Researcher: The target is a dirigent protein, with this sequence: MRQLFVSTTAILLLAATASVAQETSLVGFPTSADNTQYTRQHVIEVDDVPGHQIRVFAIRRTFPKDPPIIGGLALKEQLSRGLTDYISNSGTGNFYGTYVLENGDKFFTRSSLVAHKAGAGLSSITVGRITGGTGKFATMQGEVRTLVTSDQAAGINEGFTTIEYVLNPETDAKASRAPAAGQR

The starting minibinder is: MSRKEERERRKRRIRRFIRRFLRRAMRIYQDLVEELESTDDEEEQELIKKMLRALLEMMKIFYRAYRELER

Here is the predicted structure of the unmutated complex.
């Protein structure tokens, strides 16, 4: 094998990348009626059991004060479009997110939702992943999580989203393969 | 090591603690939501709802601290 000098180079590169490029960034933002607007909603009753609804929705969020900073840029707006399949506020859903930064660059997410009825409202968890982006976010990777608790009788409608991400991750080839066992 | 380097190292350490807390709190949140669905006792349901709300608020506070430490 004529790879001994390549193995030495790979070791040096791994050490450098381990010390600089490995940390993820974390950003979060709250959600409430104050920063969230439904721009479209459509409900279809399924009529097989009481309270079975399919809902298609679009949500727009804005951040006029203290916007989240993602990749060094302020988040201008966040759009979510999706579908839920609930029986009396319990069930599942899927939705797609668009994040528009102040310079017009974007990143996109795909998420799955599980919700459980909680009185007249619900509690839910959403887990998603970054699926792509434009400009500065073209190689972004990360995970999105959103927690929601609502209770109409108590007047509660609260949520919080976190995004854990890396803008320019290591290439997949290195992440999927251990370095060859070079001479040590 | 300078005072600035020590302060930056402490900030990184605290940020790591906050990241661990947030990940763990999301798991606890999910477990509580499942527990809420599994009980039909109204007093237990109200307690669990209060715990979910408190946990969500704590996560917001910890994230705010995390952001302050990034500056």
């Amino acid at each position: 094998m004529r790879q001994l000098f390549v193995s030495t180079t790979a070791i040096l590169l791994l050490a450098a990348t381990a010390s600089v490029a490995q940390e993820t960034s974390l950003v979060g933002f709250p959600t409430s009626a104050d920063n969230t607007q439904y721009t479209r909603q459509h409900v279809i009753e399924v009529d097989d059991v009481p309270g079975h609804q399919i809902r298609v929705f679009a949500i727009r969020r804005t951040f006029p004060k203290d916007p989240p900073i993602i990749g060094g840029l302020a988040l201008k707006e966040q759009l979510s479009r999706g579908l839920t399949d609930y029986i009396s506020n319990s069930g599942t859903g899927n939705f797609y997110g668009t994040y528009v930064l102040e310079n017009g660059d974007k990143f996109f997410t795909r998420s799955s939702l599980v919700a459980h009825k909680a009185g007249a409202g619900l509690s839910s968890i959403t887990v998603g992943r970054i699926t792509g982006g434009t400009g500065k976010f073209a190689t972004m990777q990360g995970e999105v999580r959103t927690l929601v608790t609502s209770d109409q009788a108590a007047g509660i409608n609260e949520g919080f989203t976190t995004i854990e991400y890396v803008l320019n991750p290591e290439t997949d080839a290195k992440a999927s393969r251990a370095p060859a066992a070079g001479q040590r | 090591m300078s005072r600035k380097e020590e302060r930056e190292r402490r900030k990184r350490r605290i940020r790591r603690f906050i990241r661990r807390f947030l990940r763990r709190a999301m798991r606890i949140y999910q477990d509580l939501v499942e527990e809420l669905e599994s009980t039909d006792d109204e007093e237990e349901q109200e307690l669990i709802k209060k715990m979910l709300r408190a946990l969500l608020e704590m996560m917001k506070i910890f994230y705010r601290a995390y952001r302050e430490l990034e500056r």

Modeller: All the structures and outcomes here are computed predictions, not laboratory measurements.

Researcher: What happens with Leu36 to Phe and Leu56 to Ala in the binder?

Modeller: Computed binding goes down. Leu36 only grazes the target, while Leu56 rests against target Leu147, Glu158 and Phe160. Alanine probably leaves that patch poorly covered, but the variant cannot be placed reliably, so its contacts are unknown.

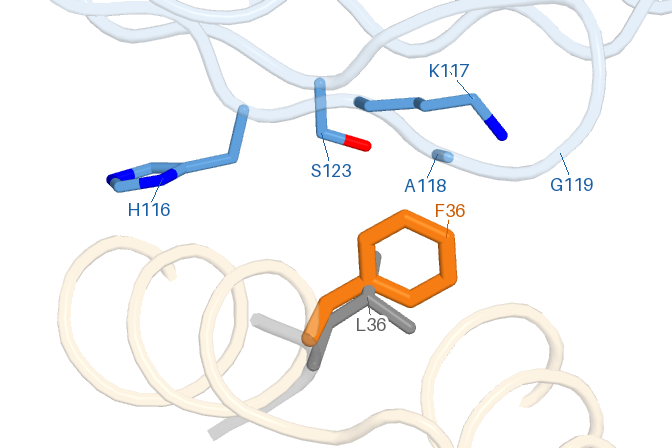
Leu36 to Phe, overlaid on the earlier pose, with the old side chain gray, the new one orange and target residues, including Lys117, Ala118 and Ser123, blue. Only one of the repeated predictions is pictured each time, with dashes for its possible hydrogen bonds; the text follows the consensus of the predictions, so the two can differ.

Researcher: And Arg19 to Leu with Leu56 to Asn?

Modeller: That pair is computed to be unfavorable, with no dependable binding position. Arg19 hydrogen-bonds to target Thr24, touches Leu26 and forms a salt bridge with Glu164. Leucine cannot make those polar links, and asparagine brings an amide to a largely hydrophobic patch. Either could hurt.

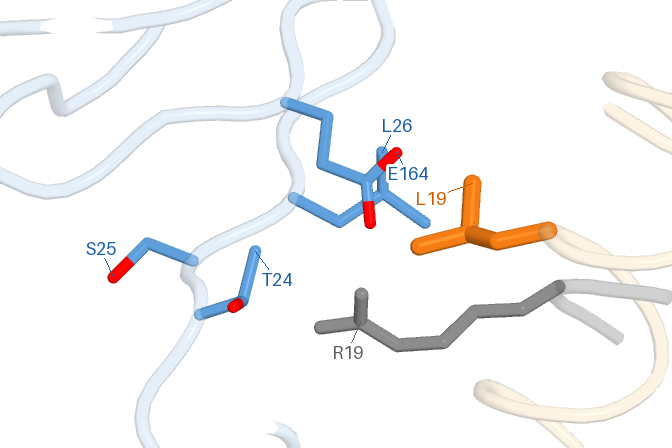
Arg19 to Leu beside target Thr24, Leu26 and Glu164.

Researcher: What about Arg12 to Glu, Tyr63 to His and Tyr66 to His?

Modeller: Computed binding goes down, and the pose becomes uncertain. Arg12 has no lasting target contact, but Tyr63 lies against target Val27, Gly28 and Phe160, hydrogen-bonding to the Gly28 backbone, and Tyr66 covers target Leu26. Smaller, more polar histidines may cover this surface less well.

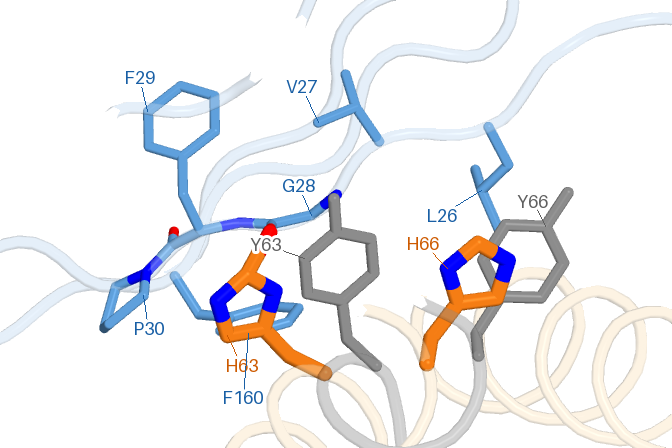
Tyr63 to His and Tyr66 to His near target Leu26, Val27, Gly28 and Phe160.

Researcher: How do Lys60 to Tyr and Tyr66 to Val fare?

Modeller: They are computed to be unfavorable. The mutations remove the charge that pairs with target Glu158 and the ring that meets target Leu26. Without a trustworthy pose, their effects cannot be traced further.

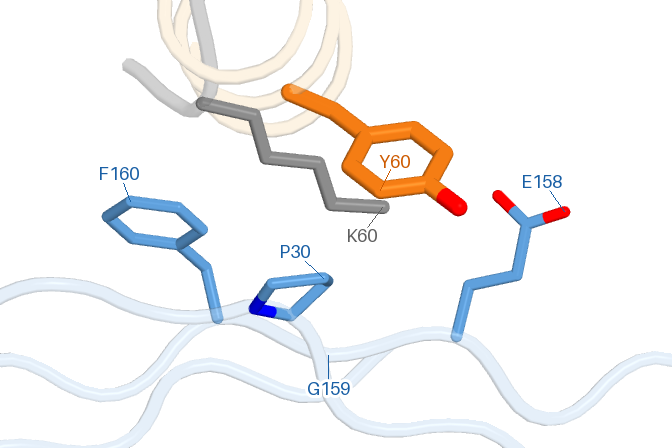
Lys60 to Tyr beside target Glu158 and Phe160.

Researcher: And Arg19 to Ala, Met26 to Leu and Leu56 to Phe?

Modeller: Computed binding goes down, with no clear placement. Alanine gives up Arg19's polar links, branched leucine may fit target Arg145 and Thr162 less well than flexible methionine, and phenylalanine may crowd Leu56's site. None can be singled out.

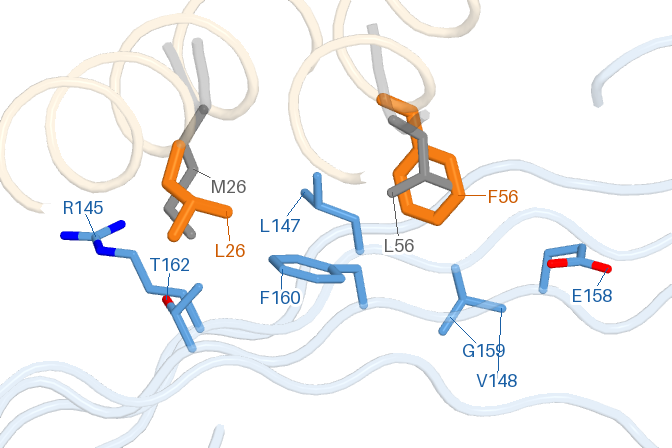
Leu56 to Phe and Met26 to Leu near target Arg145, Leu147, Phe160 and Thr162.

Researcher: What does Leu36 to Phe do alongside Arg67 to Phe?

Modeller: The combination is computed to be unfavorable. Arg67 forms a salt bridge with target Asp66, which phenylalanine cannot keep. That is a plausible cost, though the variant's arrangement is unresolved.

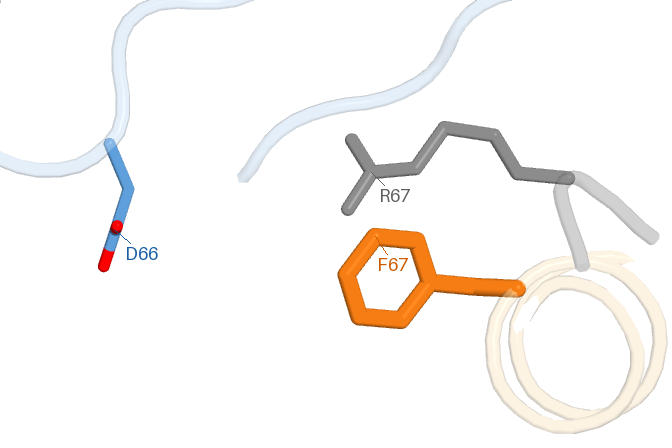
Arg67 to Phe beside target Asp66.

Researcher: How about Tyr29 to Phe with Leu56 to Glu?

Modeller: Computed binding goes down, and no reliable complex emerges. Tyr29 hydrogen-bonds to target Thr149 and the Val148 backbone, and phenylalanine lacks its hydroxyl. Glu56 would also put a negative charge near target Glu158, which may repel it.

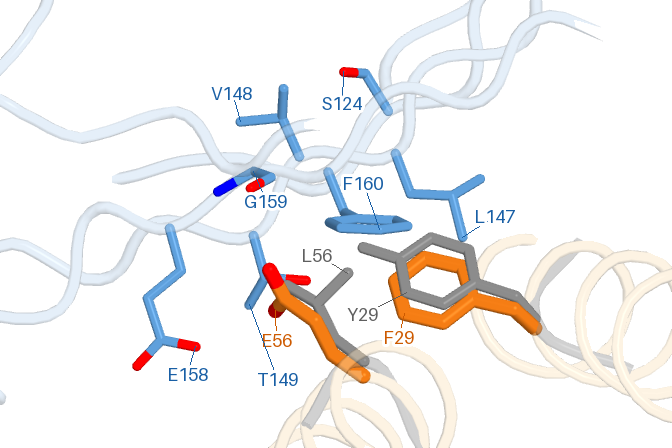
Tyr29 to Phe and Leu56 to Glu, overlaid on the earlier pose, near target Leu147, Val148, Thr149 and Glu158.

Researcher: And Glu37 to Phe with Glu70 to Arg?

Modeller: Computed binding is about unchanged, so neither is kept. Glu37 touches target His116, and Phe37 also reaches Val114 and Ala115. Position 70, previously without a steady contact, now just brushes target Ile69. Binder Arg19 loses its salt bridge to target Glu164, perhaps offsetting the added contact.

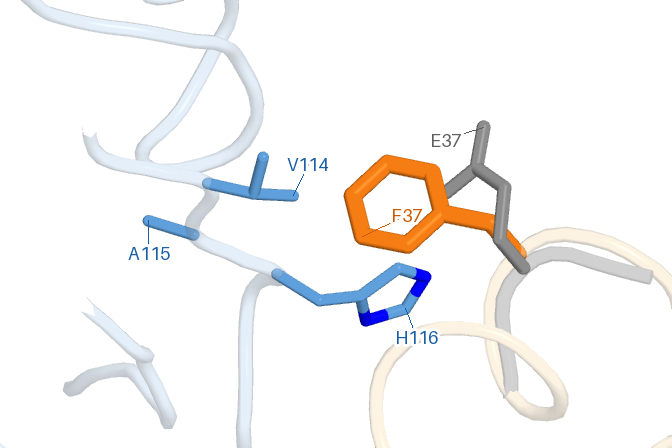
Glu37 to Phe near target Val114, Ala115 and His116, with the old binder overlaid on the new pose.

Researcher: What about Tyr29 to Lys, Leu36 to Phe and Lys60 to Glu?

Modeller: Computed binding stays roughly level, and the start remains the best design so far. Lys29 keeps tyrosine's contacts with target Leu147 and Val148, and hydrogen-bonds to Ser123 and the Ser124 backbone instead of Thr149, so a long donor may stand in for tyrosine. Phe36 meets target Ala118. Glu60 still touches target Phe160 but lacks the Glu158 salt bridge, and binder Arg19 again loses its own.

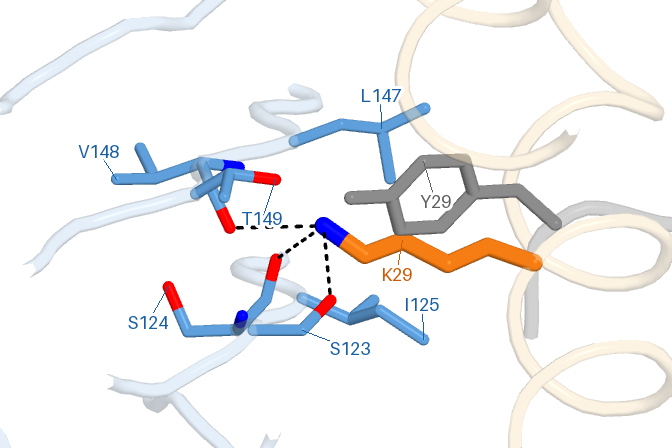
Tyr29 to Lys among target Ser123, Ser124, Ile125, Leu147 and Val148.

Researcher: And Arg23 to His with Leu56 to Ala?

Modeller: This variant is computed to be unfavorable, and its position is uncertain. Mostly neutral histidine is unlikely to keep Arg23's salt bridge to target Glu164, and alanine again removes most of the side chain covering target Leu147 and Phe160.

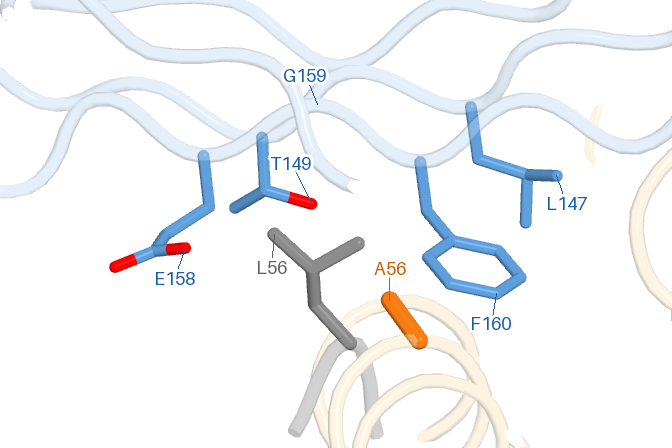
Leu56 to Ala near target Leu147, Glu158 and Phe160.

Researcher: What happens with Lys49 to Gln and Lys60 to Glu?

Modeller: Computed binding goes up, making this the best design so far. Gln49 keeps contact with target Ala118 and adds Thr149, Glu60 stays against target Phe160, and binder Tyr29 gains target Ile125. The lysines' salt bridges to target Asp151 and Glu158 both disappear, so they seem dispensable. Glutamine may fit its site better, but neither mutation is isolated.

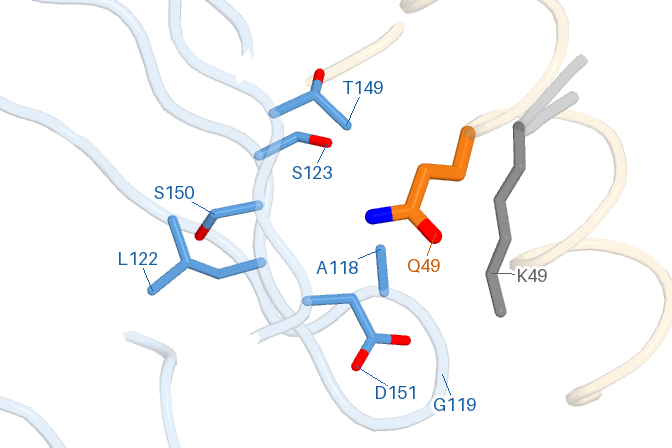
Lys49 to Gln near target Ala118, Thr149 and Asp151.

Researcher: On that design, what about Gln30 to Glu, Val33 to Phe and Leu52 to Gln?

Modeller: Computed binding goes up by a large margin, and all three carry forward. Glu30 still touches target Ile125 and adds a salt bridge to Arg145. Where valine meets target Ser123 and Ile125, the larger Phe33 also spreads over Val114, Ala115 and His116. Gln52 turns a glancing contact with target Ser123 into a hydrogen bond. Binder Tyr29 also trades its bond to target Thr149 for bonds to Ser123 and the Ser124 backbone. Any of these could contribute.

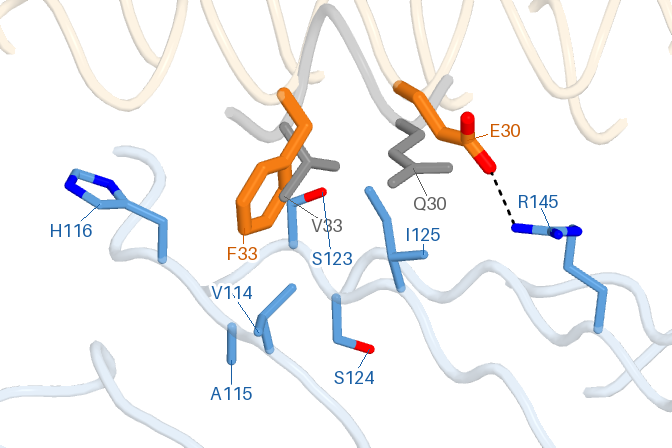
Val33 to Phe and Gln30 to Glu near target Val114, His116, Ile125 and Arg145.

Researcher: And Glu46 to Gln with Gln49 to Glu?

Modeller: They are computed to be unfavorable and are dropped. Position 46 loses only a faint contact with target Gly119. In the best design so far, Gln49 hydrogen-bonds to target Thr149 and the backbones of Leu122 and Ser150. Glu49 loses the backbone bonds, probably because a carboxylate cannot donate hydrogens. Binder Arg53 also loses its salt bridge to target Glu158.

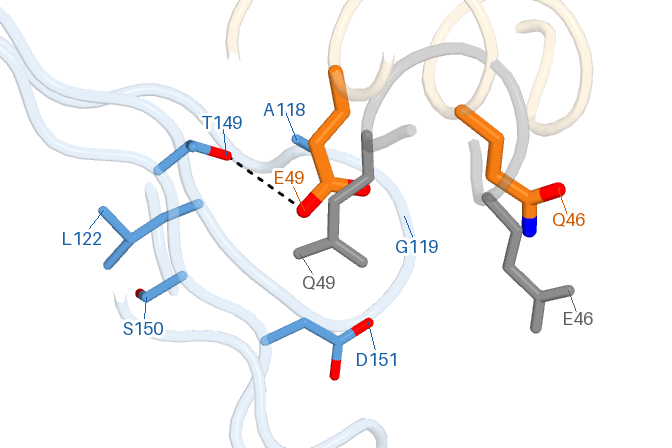
Gln49 to Glu and Glu46 to Gln near target Gly119, Leu122, Thr149 and Ser150.

Researcher: How do Tyr29 to Gln and Leu36 to Tyr fare?

Modeller: Computed binding goes down sharply, so neither stays. Gln29 still touches target Leu147 but loses Ile125 and the hydrogen bonds to Ser123, Ser124 and Val148, perhaps lacking the reach of tyrosine or lysine. Tyr36 keeps target His116 but exchanges Ala118 for a bond to the Lys117 backbone. The binder also shifts, and either mutation could be responsible.

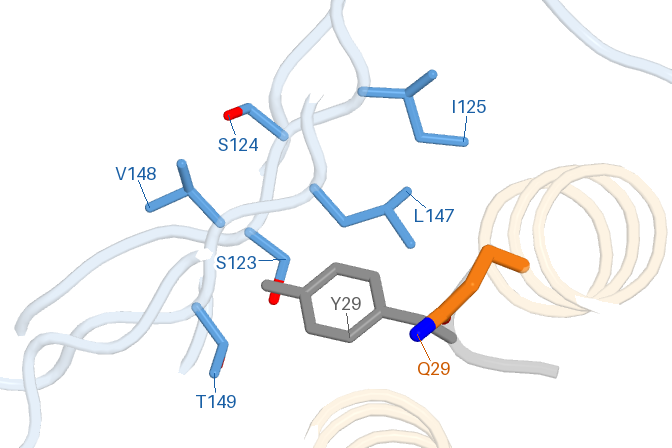
Tyr29 to Gln among target Ser123, Ser124, Ile125, Leu147 and Val148.

Researcher: What about Ala25 to Leu with Met59 to Ile?

Modeller: The pair is computed to be favorable and is kept. Position 25 has no lasting target contact before or after, and Ile59 retains target Phe160 while losing Leu147. Other contacts also vanish, including binder Met26 with target Arg145, so the contacts don't explain the gain.

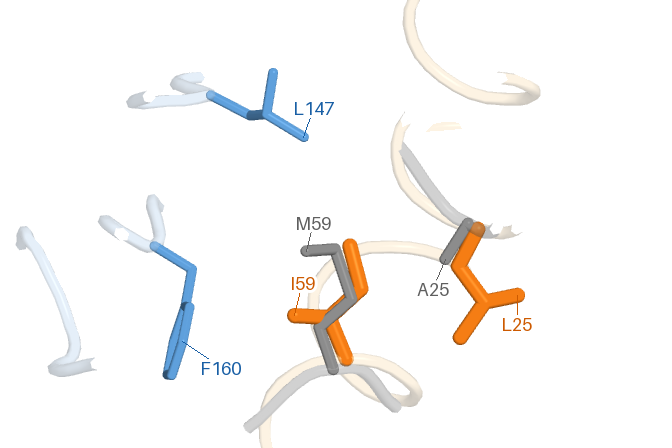
Met59 to Ile and Ala25 to Leu, with target Leu147 and Phe160.

Researcher: Which design is best overall?

Modeller: That last variant, with computed binding far above the start. It carries Ala25 to Leu, Gln30 to Glu, Val33 to Phe, Lys49 to Gln, Leu52 to Gln, Met59 to Ile and Lys60 to Glu.

Its sequence is: MSRKEERERRKRRIRRFIRRFLRRLMRIYEDLFEELESTDDEEEQELIQKMQRALLEMIEIFYRAYRELER

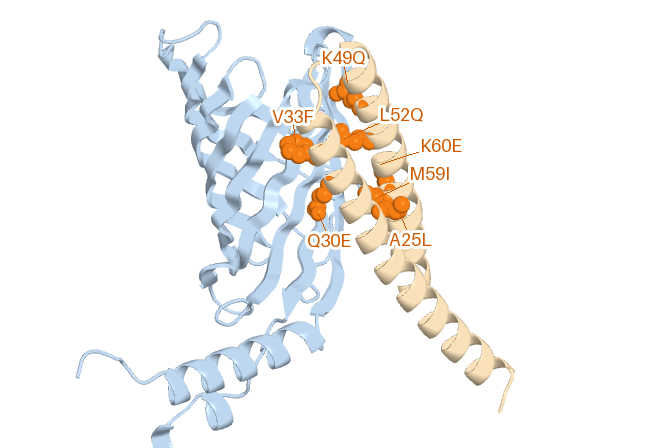
The final complex, with the target pale blue, the binder pale orange and side chains that differ from the start as orange spheres.

Researcher: So what does this target want from a binder?

Modeller: The predictions favor two helices lying against its strands, though each position's role is inferred from combined mutations. In the center, they favor hydrophobic cover: binder Phe33 over target Val114 through His116 and Ile125, Leu56 on target Leu147, and Ile59 and Tyr63 on target Phe160, with Tyr66 farther along on target Leu26. They also favor a long hydrogen-bond donor at binder position 29 and neutral amides at 49 and 52. Around these sit complementary charges: binder Glu30 for target Arg145, and arginines at 19 and 23 for target Glu164, at 53 for Glu158 and at 67 for Asp66.

The predictions argue against variants that replace binder Leu56, shrink Tyr63 or Tyr66, remove Arg19, Arg23 or Arg67, or put glutamine at 29 or glutamate at 49.